The target is a DUF4258 domain-containing protein from Planctomycetota.

Target sequence: MPWYEFVWNDEIVNHLAEHGVTQDEFEDVLTNGDPDMAAQSRSSDRLIQFGETAEGRRLACVYEMIDDITVLPTTAYDID

Starting minibinder sequence: MNYELIKTFYIPINGRELIMEIYKDDKGEFVAVSKGFSKSELKYGAIQAALDLFDENLDPSPEEKAILNALVAFMDRLNQ

Predicted complex (target, then binder):
């Protein structure tokens, strides 16, 4: 079964760090998130996944798919 | 109670239009309101509204973060 592959660069890593979100937390949400708490944008290439990290942090994770398995992370935010 | 309308999202669903409204109450708290659709459709509408918010600005202001939190609270209320 294919796994997601994530494209991380310094700009994206630093952007998520400004929101206090690690690469591992972002990947956890996309891998383990409830598919009913996700959607694809009607007007852009963006997708969103809501979910919790292993530590119980609630996140909204925004990304794009470059191909069938390759994720380009865009941004993420804590949900209060 | 006095409510100020802050933002409106329009989400097409199966030939109908779901309207998601964001109000600010007297205490300054944001609340999302929508009706006339099934729980699953209302949840989808809230998720699409969150995506529309990110499509406008990937780095949301404090007000836009409050809107995001209100959309999630709306979805939490659907799951009661």
């Amino acid at each position: 079964m294919p796994w997601y592959e994530f494209v991380w660069n310094d700009e994206i890593v630093n952007h998520l760090a400004e929101h206090g979100v690690t690469q591992d937390e972002f990947e956890d949400v996309l891998t383990n998130g409830d598919p009913d708490m996700a959607a694809q944008s009607r007007s852009s290439d963006r997708l969103i996944q809501f979910g919790e990290t292993a530590e119980g942090r609630r996140l909204a994770c925004v990304y794009e798919m470059i191909d069938d398995i390759t994720v380009l992370p865009t941004t993420a935010y804590d949900i209060d | 109670m006095n409510y100020e309308l802050i933002k409106t999202f329009y989400i097409p669903i199966n030939g109908r239009e779901l309207i998601m409204e964001i109000y600010k109450d007297d205490k300054g708290e944001f609340v999302a309101v929508s009706k006339g659709f099934s729980k699953s459709e209302l949840k989808y509408g809230a998720i699409q509204a969150a995506l529309d918010l990110f499509d406008e600005n990937l780095d949301p202001s404090p007000e836009e973060k409050a809107i995001l939190n209100a959309l999630v609270a709306f979805m939490d209320r659907l799951n009661q």

All structures and binding effects described here are computed predictions that remain to be tested experimentally.

With the starting design as the template, p.Asp76Glu leaves predicted binding unchanged. Asp76, in the binder's second helix, forms a salt bridge with target Arg58, and glutamate preserves it. The pairing appears to tolerate an extra methylene group without gaining from it, and the template is retained.

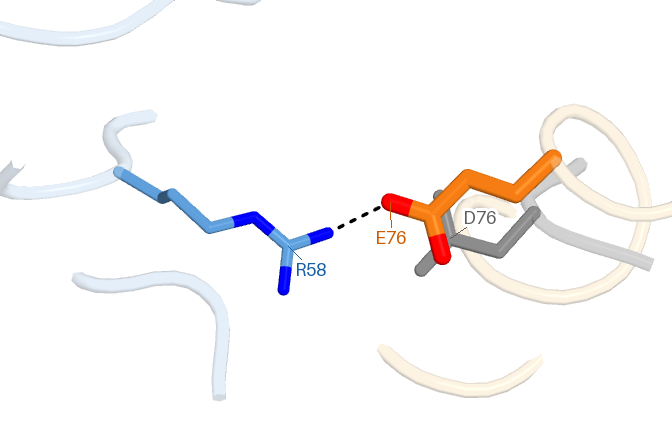
Close-up of p.Asp76Glu with target Arg58, showing the old side chain in gray, the new one in orange and the target in blue. In every panel, a dashed line is a polar contact in that particular model; a bond that most other predictions lack is treated as absent in the text.

The p.Val72Glu mutation is predicted to weaken binding. Val72, also in the second helix, rests against target Phe50 and Ile79. Glutamate still touches both and adds a salt bridge to target Arg58, but binder Leu68 loses contact with the same hydrophobic pair, and binder Lys43 leaves target Met37. The cost of placing a charge on this nonpolar patch probably outweighs the new ion pair.

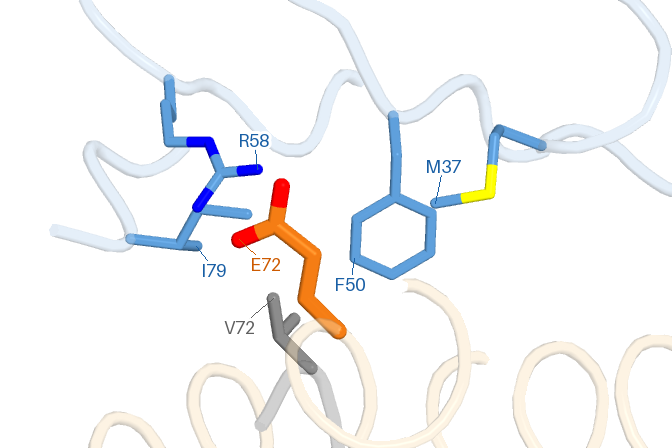
Position 72 in p.Val72Glu, with target Met37, Phe50, Arg58 and Ile79.

Computed binding goes down sharply with p.Leu51Glu. In the template, Leu51 projects from the first helix into a site formed by target Ala39, Gln40, Ser41, Arg46, Leu47 and Ile48. The mutant cannot be placed reliably on the target, so its contacts are unknown. Leucine most likely acts as a hydrophobic anchor, at a position too enclosed for a carboxylate that needs water or polar partners.

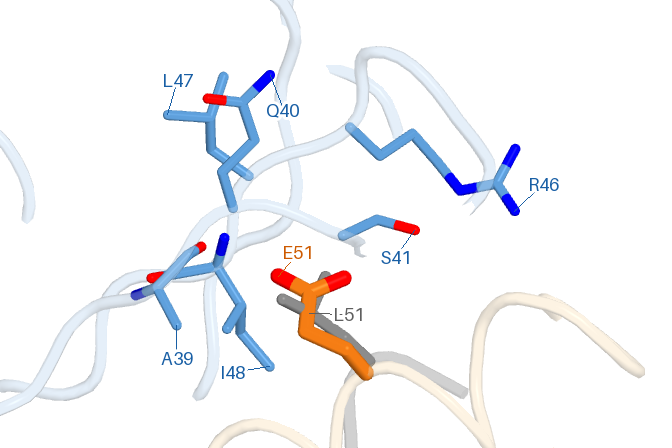
The p.Leu51Glu site, with target Ala39, Gln40, Ser41, Arg46, Leu47 and Ile48.

For p.Asn69Val, predicted binding is essentially the same as for the template. Asn69 in the second helix hydrogen-bonds to both the backbone and the side chain of Asp80, the target's terminal residue. Valine cannot form these bonds and leans on target Ile79 instead. Either the nonpolar contact compensates, or hydrogen bonds at the end of the chain contribute little.

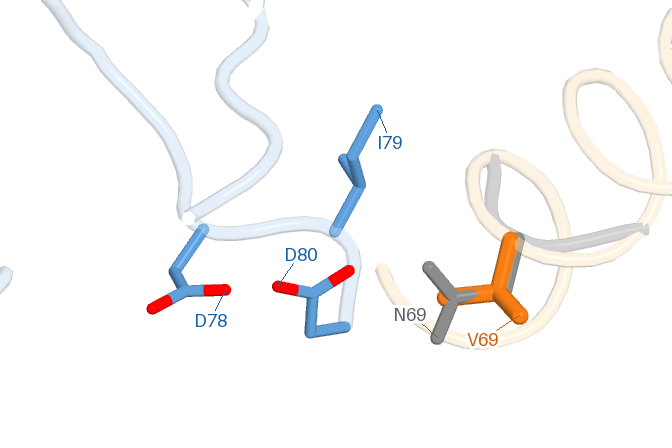
The p.Asn69Val mutation beside target Asp78, Ile79 and Asp80.

In the binder's first strand, p.Ile11Asn is predicted to impair binding. Both isoleucine and asparagine only graze target Arg42, so the contacts do not explain the result. Isoleucine favors strand structure much more than asparagine does, and an effect on the binder's own fold is possible.

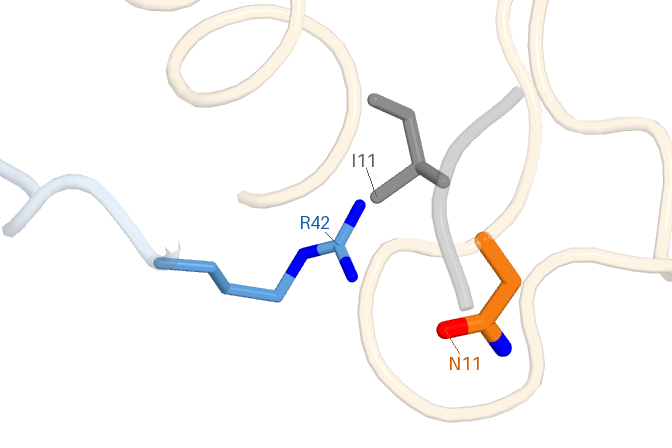
Close-up of p.Ile11Asn with target Arg42.

The neighboring mutation p.Tyr10Phe has no appreciable effect on predicted binding. Tyr10 has only marginal contact with target Arg42, while the mutant shows a backbone hydrogen bond to that residue. The tyrosine hydroxyl seems dispensable, but removing it brings no advantage, and the starting design remains the template.

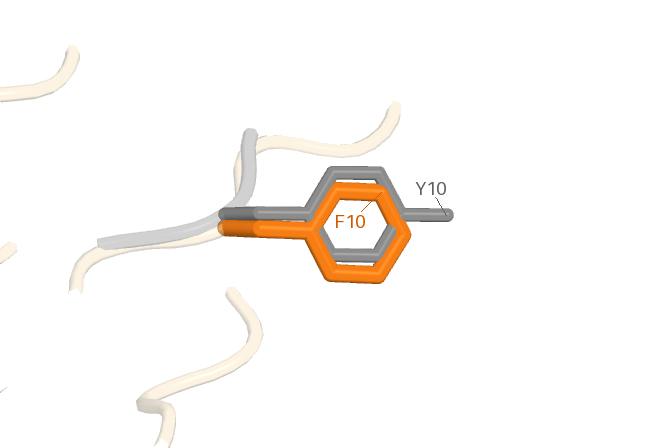
The p.Tyr10Phe site, with no target residue near enough to be drawn.

Computed binding holds steady with p.Leu58His. Leu58, in the loop between the binder's helices, lies against target Arg46 and Thr74 and makes a backbone hydrogen bond to target Tyr77. Histidine keeps only a slight touch on Tyr77. Binder Phe54 also loses contact with target Ile48, Val62 and Thr75, although it gains a backbone hydrogen bond to target Arg46, and binder Lys65 bonds to the backbone of target Asp78. These polar gains may offset the lost packing.

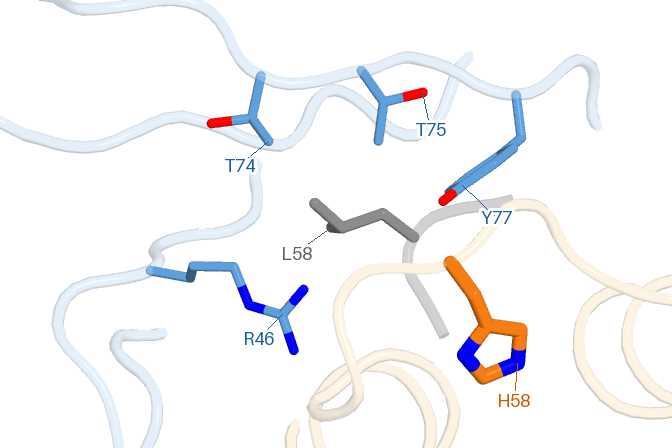
Position 58 in p.Leu58His, with target Arg46, Thr74, Thr75 and Tyr77.

The p.Phe54Tyr mutation is predicted to diminish binding severely. Phe54, in the first helix, sits among target Ile48, Val62, Thr75 and Tyr77, whereas tyrosine reaches only Val62 and Tyr77. Since the two side chains differ by just a hydroxyl, the result suggests a snug, largely nonpolar pocket with neither room nor a suitable partner for that group.

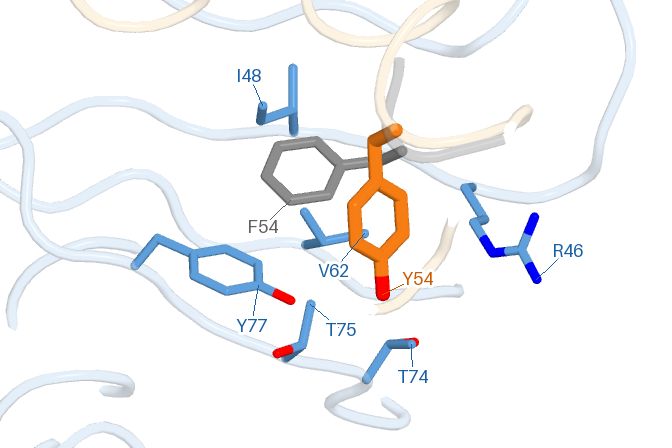
The p.Phe54Tyr mutation among target Arg46, Ile48, Val62, Thr74, Thr75 and Tyr77.

For p.Gln48Asn + p.Ala50Trp + p.Val72Tyr, predicted binding is greatly reduced. In the template's first helix, Gln48 hydrogen-bonds to target Arg42 and the backbone of target Gln40, while Ala50 just brushes target Ile48 and Phe50. Binder Val72 covers target Phe50 and Ile79. No dependable binding geometry emerges for the mutant. The shorter asparagine may fall short of its partners, and the large aromatic rings may crowd the surface around target Phe50, but these effects cannot be separated.

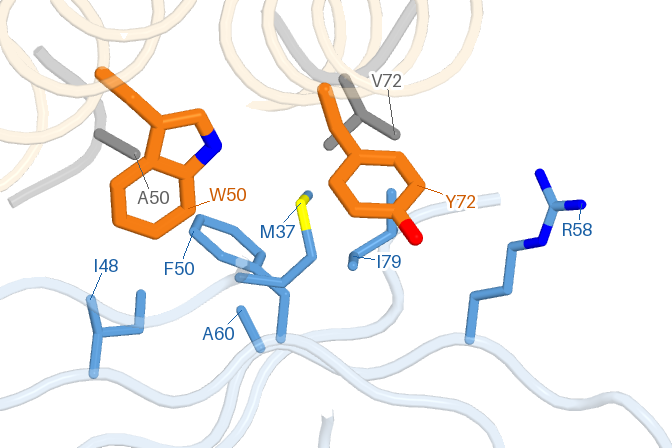
Close-up of p.Val72Tyr and p.Ala50Trp with target Met37, Ile48, Phe50, Arg58, Ala60 and Ile79.

The p.Ile47Leu mutation is predicted to strengthen binding. At this first-helix position, isoleucine and leucine contact the same target residues: Met37, Ala38, Ala39 and Phe50. Nearby, binder Gln48 gains a hydrogen bond to the backbone of target Arg42, and binder Phe54 gains a backbone hydrogen bond to target Arg46. Each bond also appears in a mutant with unchanged predicted binding, so neither is a sufficient explanation. Leucine, equal in size but branched farther from the backbone, may simply fit the surface and the helix better. This mutant becomes the template.

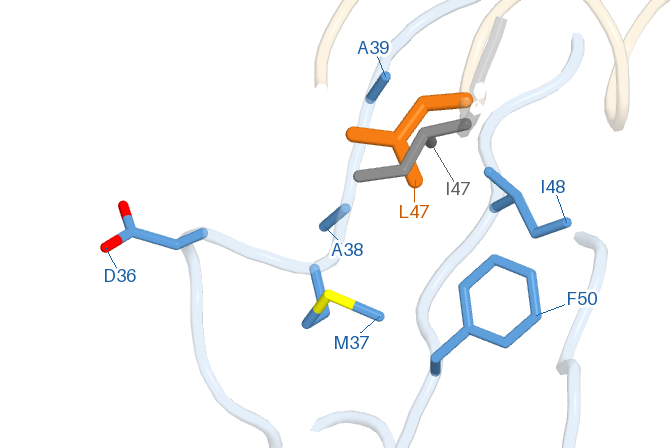
The p.Ile47Leu site, with target Asp36, Met37, Ala38, Ala39, Ile48 and Phe50.

At the same position, p.Leu47Trp makes computed binding go down steeply. Tryptophan keeps target Met37, Ala39 and Phe50 but exchanges Ala38 for Ile48. Binder Leu68 trades its contact with target Phe50 for one with Tyr77, and binder Leu58 and Asp59 lose their hydrogen bonds to that tyrosine. Changes this far away suggest that the bulky indole shifts how the binder sits, and that the site suits a medium-sized aliphatic residue. Leu47 stays in the template.

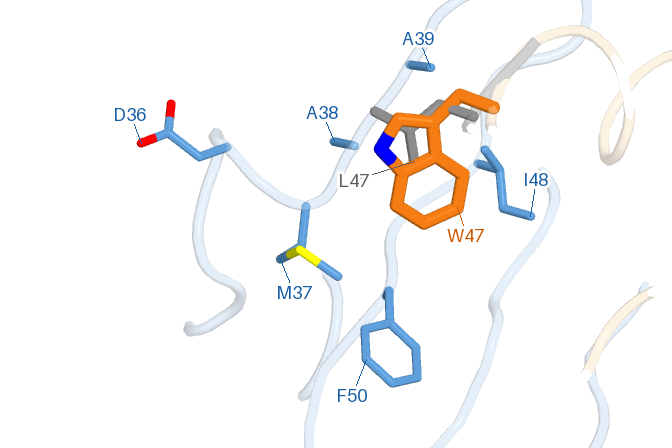
The p.Leu47Trp mutation against target Asp36, Met37, Ala38, Ala39, Ile48 and Phe50.

Predicted binding is unchanged by p.Asn69Arg. Like valine, arginine gives up the hydrogen bonds to target Asp80 and rests on target Ile79, forming no salt bridge despite the acidic residues nearby. Binder Ala50 and Lys65 gain contact with target Phe50 and Tyr77, respectively, while binder Phe54 loses its backbone bond to target Arg46. With such different side chains performing alike, position 69 appears permissive, and asparagine is kept.

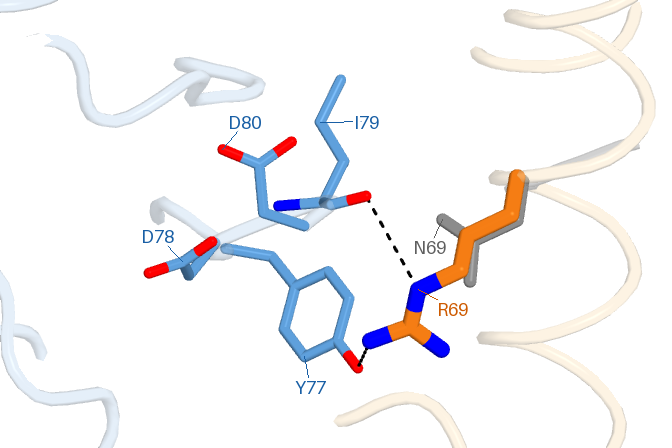
Position 69 in p.Asn69Arg, with target Tyr77, Asp78, Ile79 and Asp80.

The combination p.Tyr3Lys + p.Leu68Val + p.Asp76Glu is predicted to improve binding. Position 3, in the first strand, has no persistent target contact with either side chain. In the second helix, Val68 keeps leucine's contact with target Phe50 but not with Ile79, and Glu76 maintains the salt bridge to target Arg58. Binder Ala50 and Lys65 come against target Phe50 and Tyr77, respectively, while binder Asp59 loses its hydrogen bond to Tyr77. A smaller residue at 68 might let the helices settle differently, but no single mutation can be credited, and p.Asp76Glu alone was neutral in the starting design. All three enter the template.

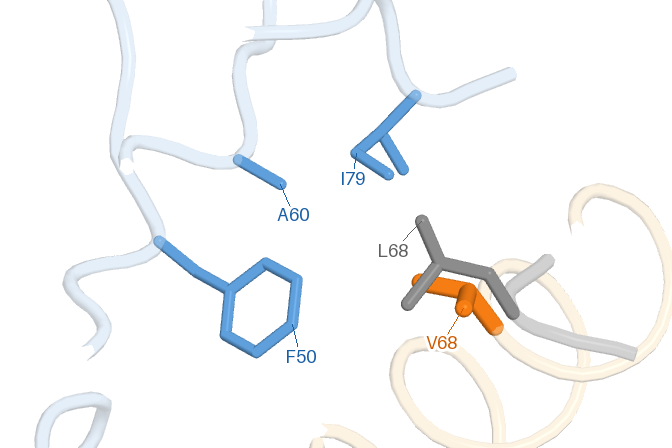
Close-up of p.Leu68Val with target Phe50, Ala60 and Ile79.

With p.Asp59Glu, computed binding stays about level. Asp59, in the loop between the helices, now only skims target Tyr77, and glutamate makes similarly faint contact with target His15 and His19. Neither acid finds a firm partner, which probably explains why the added length matters little. The mutation is not adopted.

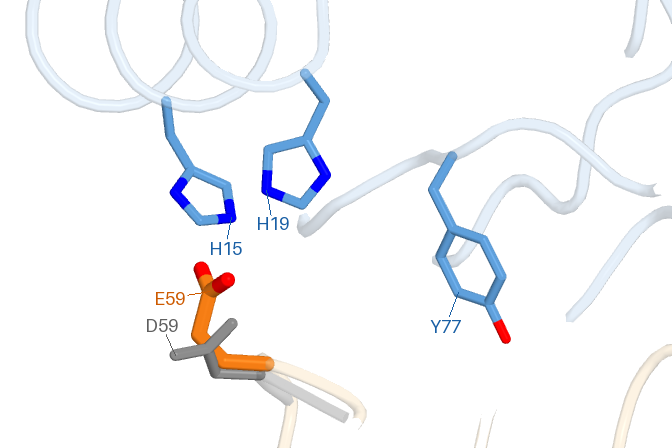
The p.Asp59Glu site, with target His15, His19 and Tyr77.

Predicted binding is reduced for p.Asp55Thr + p.Leu58Phe + p.Asp59Asn. Asp55, in the first helix, hydrogen-bonds to the target's serine-rich loop and forms a salt bridge with target Arg46; threonine makes only a backbone hydrogen bond to Arg46. Binder Phe58 leaves target Arg46 and Thr74 to lie against His15, with backbone bonds to target His15, His19 and Tyr77. Binder Asn59 just grazes those same residues, and binder Lys65 loses contact with Tyr77. Loss of the Asp55 network is a plausible cause, although the loop mutations may also contribute.

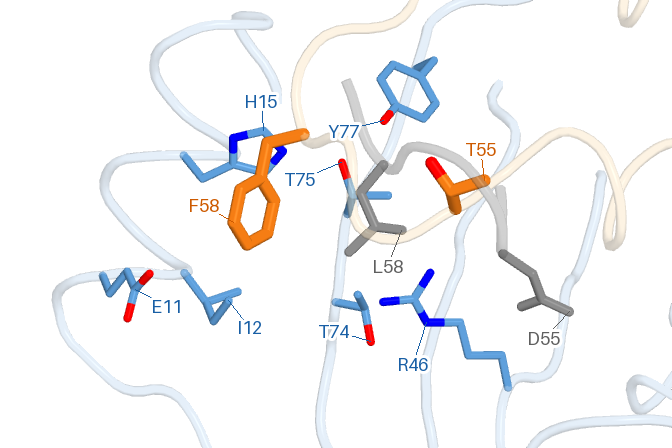
Close-up of p.Leu58Phe and p.Asp55Thr, with the old binder overlaid on the new pose, beside target Glu11, Ile12, His15, Arg46, Thr74, Thr75 and Tyr77.

In the same binder loop, p.Pro60Leu is predicted to boost binding. Pro60 lies against target Tyr77, and leucine keeps this contact while adding a backbone hydrogen bond to the same residue. Unlike proline, leucine has an amide hydrogen to donate and allows a wider range of backbone angles, either of which could help the loop engage the tyrosine. The mutation is carried into the template.

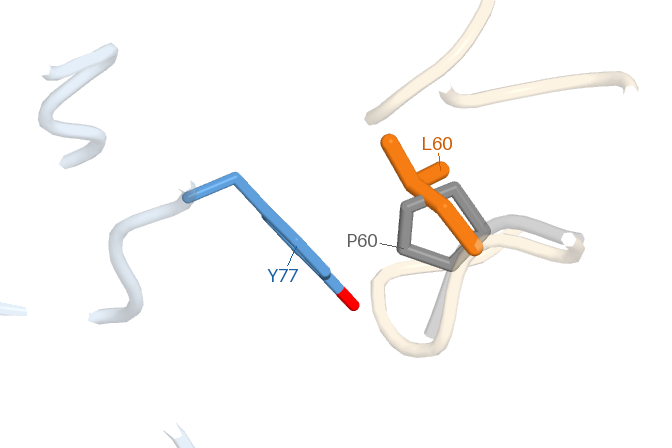
The p.Pro60Leu mutation beside target Tyr77.

Computed binding goes down with p.Leu58Ala. Alanine loses leucine's contacts with target Arg46 and Thr74 and its backbone hydrogen bond to target Tyr77, which it now only brushes. Histidine lost the same contacts in the starting design without a predicted penalty, but that mutant gained hydrogen bonds elsewhere and this one does not. The difference may reflect that compensation, alanine's small size or the changed template. Leucine is retained.

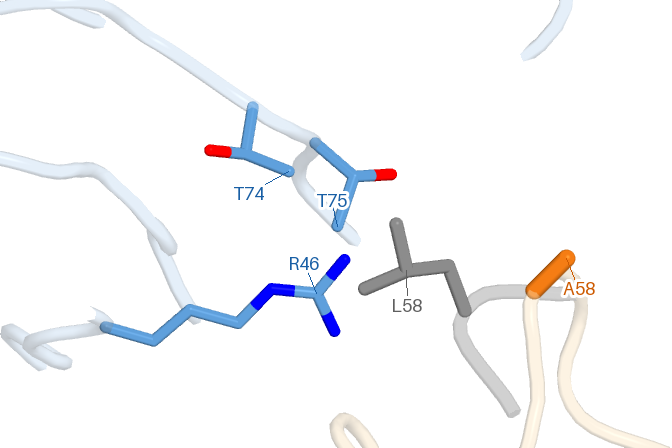
Position 58 in p.Leu58Ala, with target Arg46, Thr74 and Thr75.

The best design overall carries p.Tyr3Lys + p.Ile47Leu + p.Pro60Leu + p.Leu68Val + p.Asp76Glu. Its predicted binding is greatly improved over the starting design, and its interface is modelled with confidence.

Final sequence: MNKELIKTFYIPINGRELIMEIYKDDKGEFVAVSKGFSKSELKYGALQAALDLFDENLDLSPEEKAIVNALVAFMERLNQ

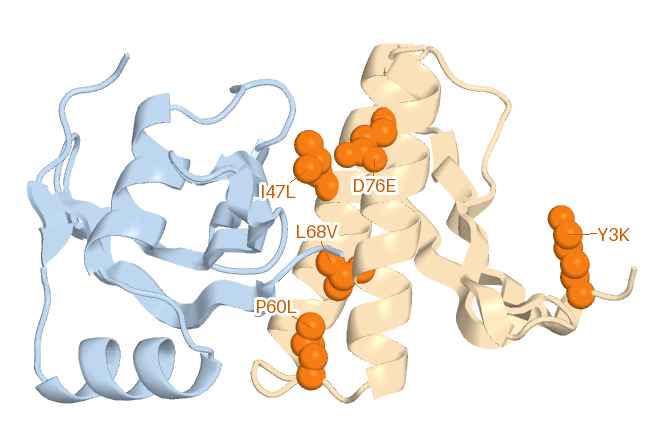
The whole final complex, with the target in pale blue, the binder in pale orange and the side chains that differ from the start as orange spheres.

The predictions favor a binder that lays closely fitted hydrophobic side chains from its first helix across the target's strands. Leu51 occupies the site around target Ala39 and Ile48, Phe54 fills the pocket by target Val62 and Tyr77, and leucine is preferred to isoleucine at 47, over target Met37 and Phe50. The second helix extends this nonpolar surface, with Val68, Val72 and Met75 all meeting target Phe50. In the binder's connecting loop, leucine is favored over proline at 60 and over alanine at 58, and both leucines make backbone hydrogen bonds to target Tyr77.

Polar binder residues border this core. Gln48 and Asp52 engage target Arg42, Asp55 bonds to target Ser41, Ser44 and Arg46, and either acid at 76 pairs with target Arg58. The individual contributions of Gln48, Asp52 and Asp55 remain untested. Binder positions 10, 59 and 69 tolerate the single substitutions tried. The predictions argue against a negative charge at 51 or 72, even where it adds a salt bridge, and against a hydroxyl on the ring at 54, tryptophan at 47 or asparagine in place of the strand residue Ile11.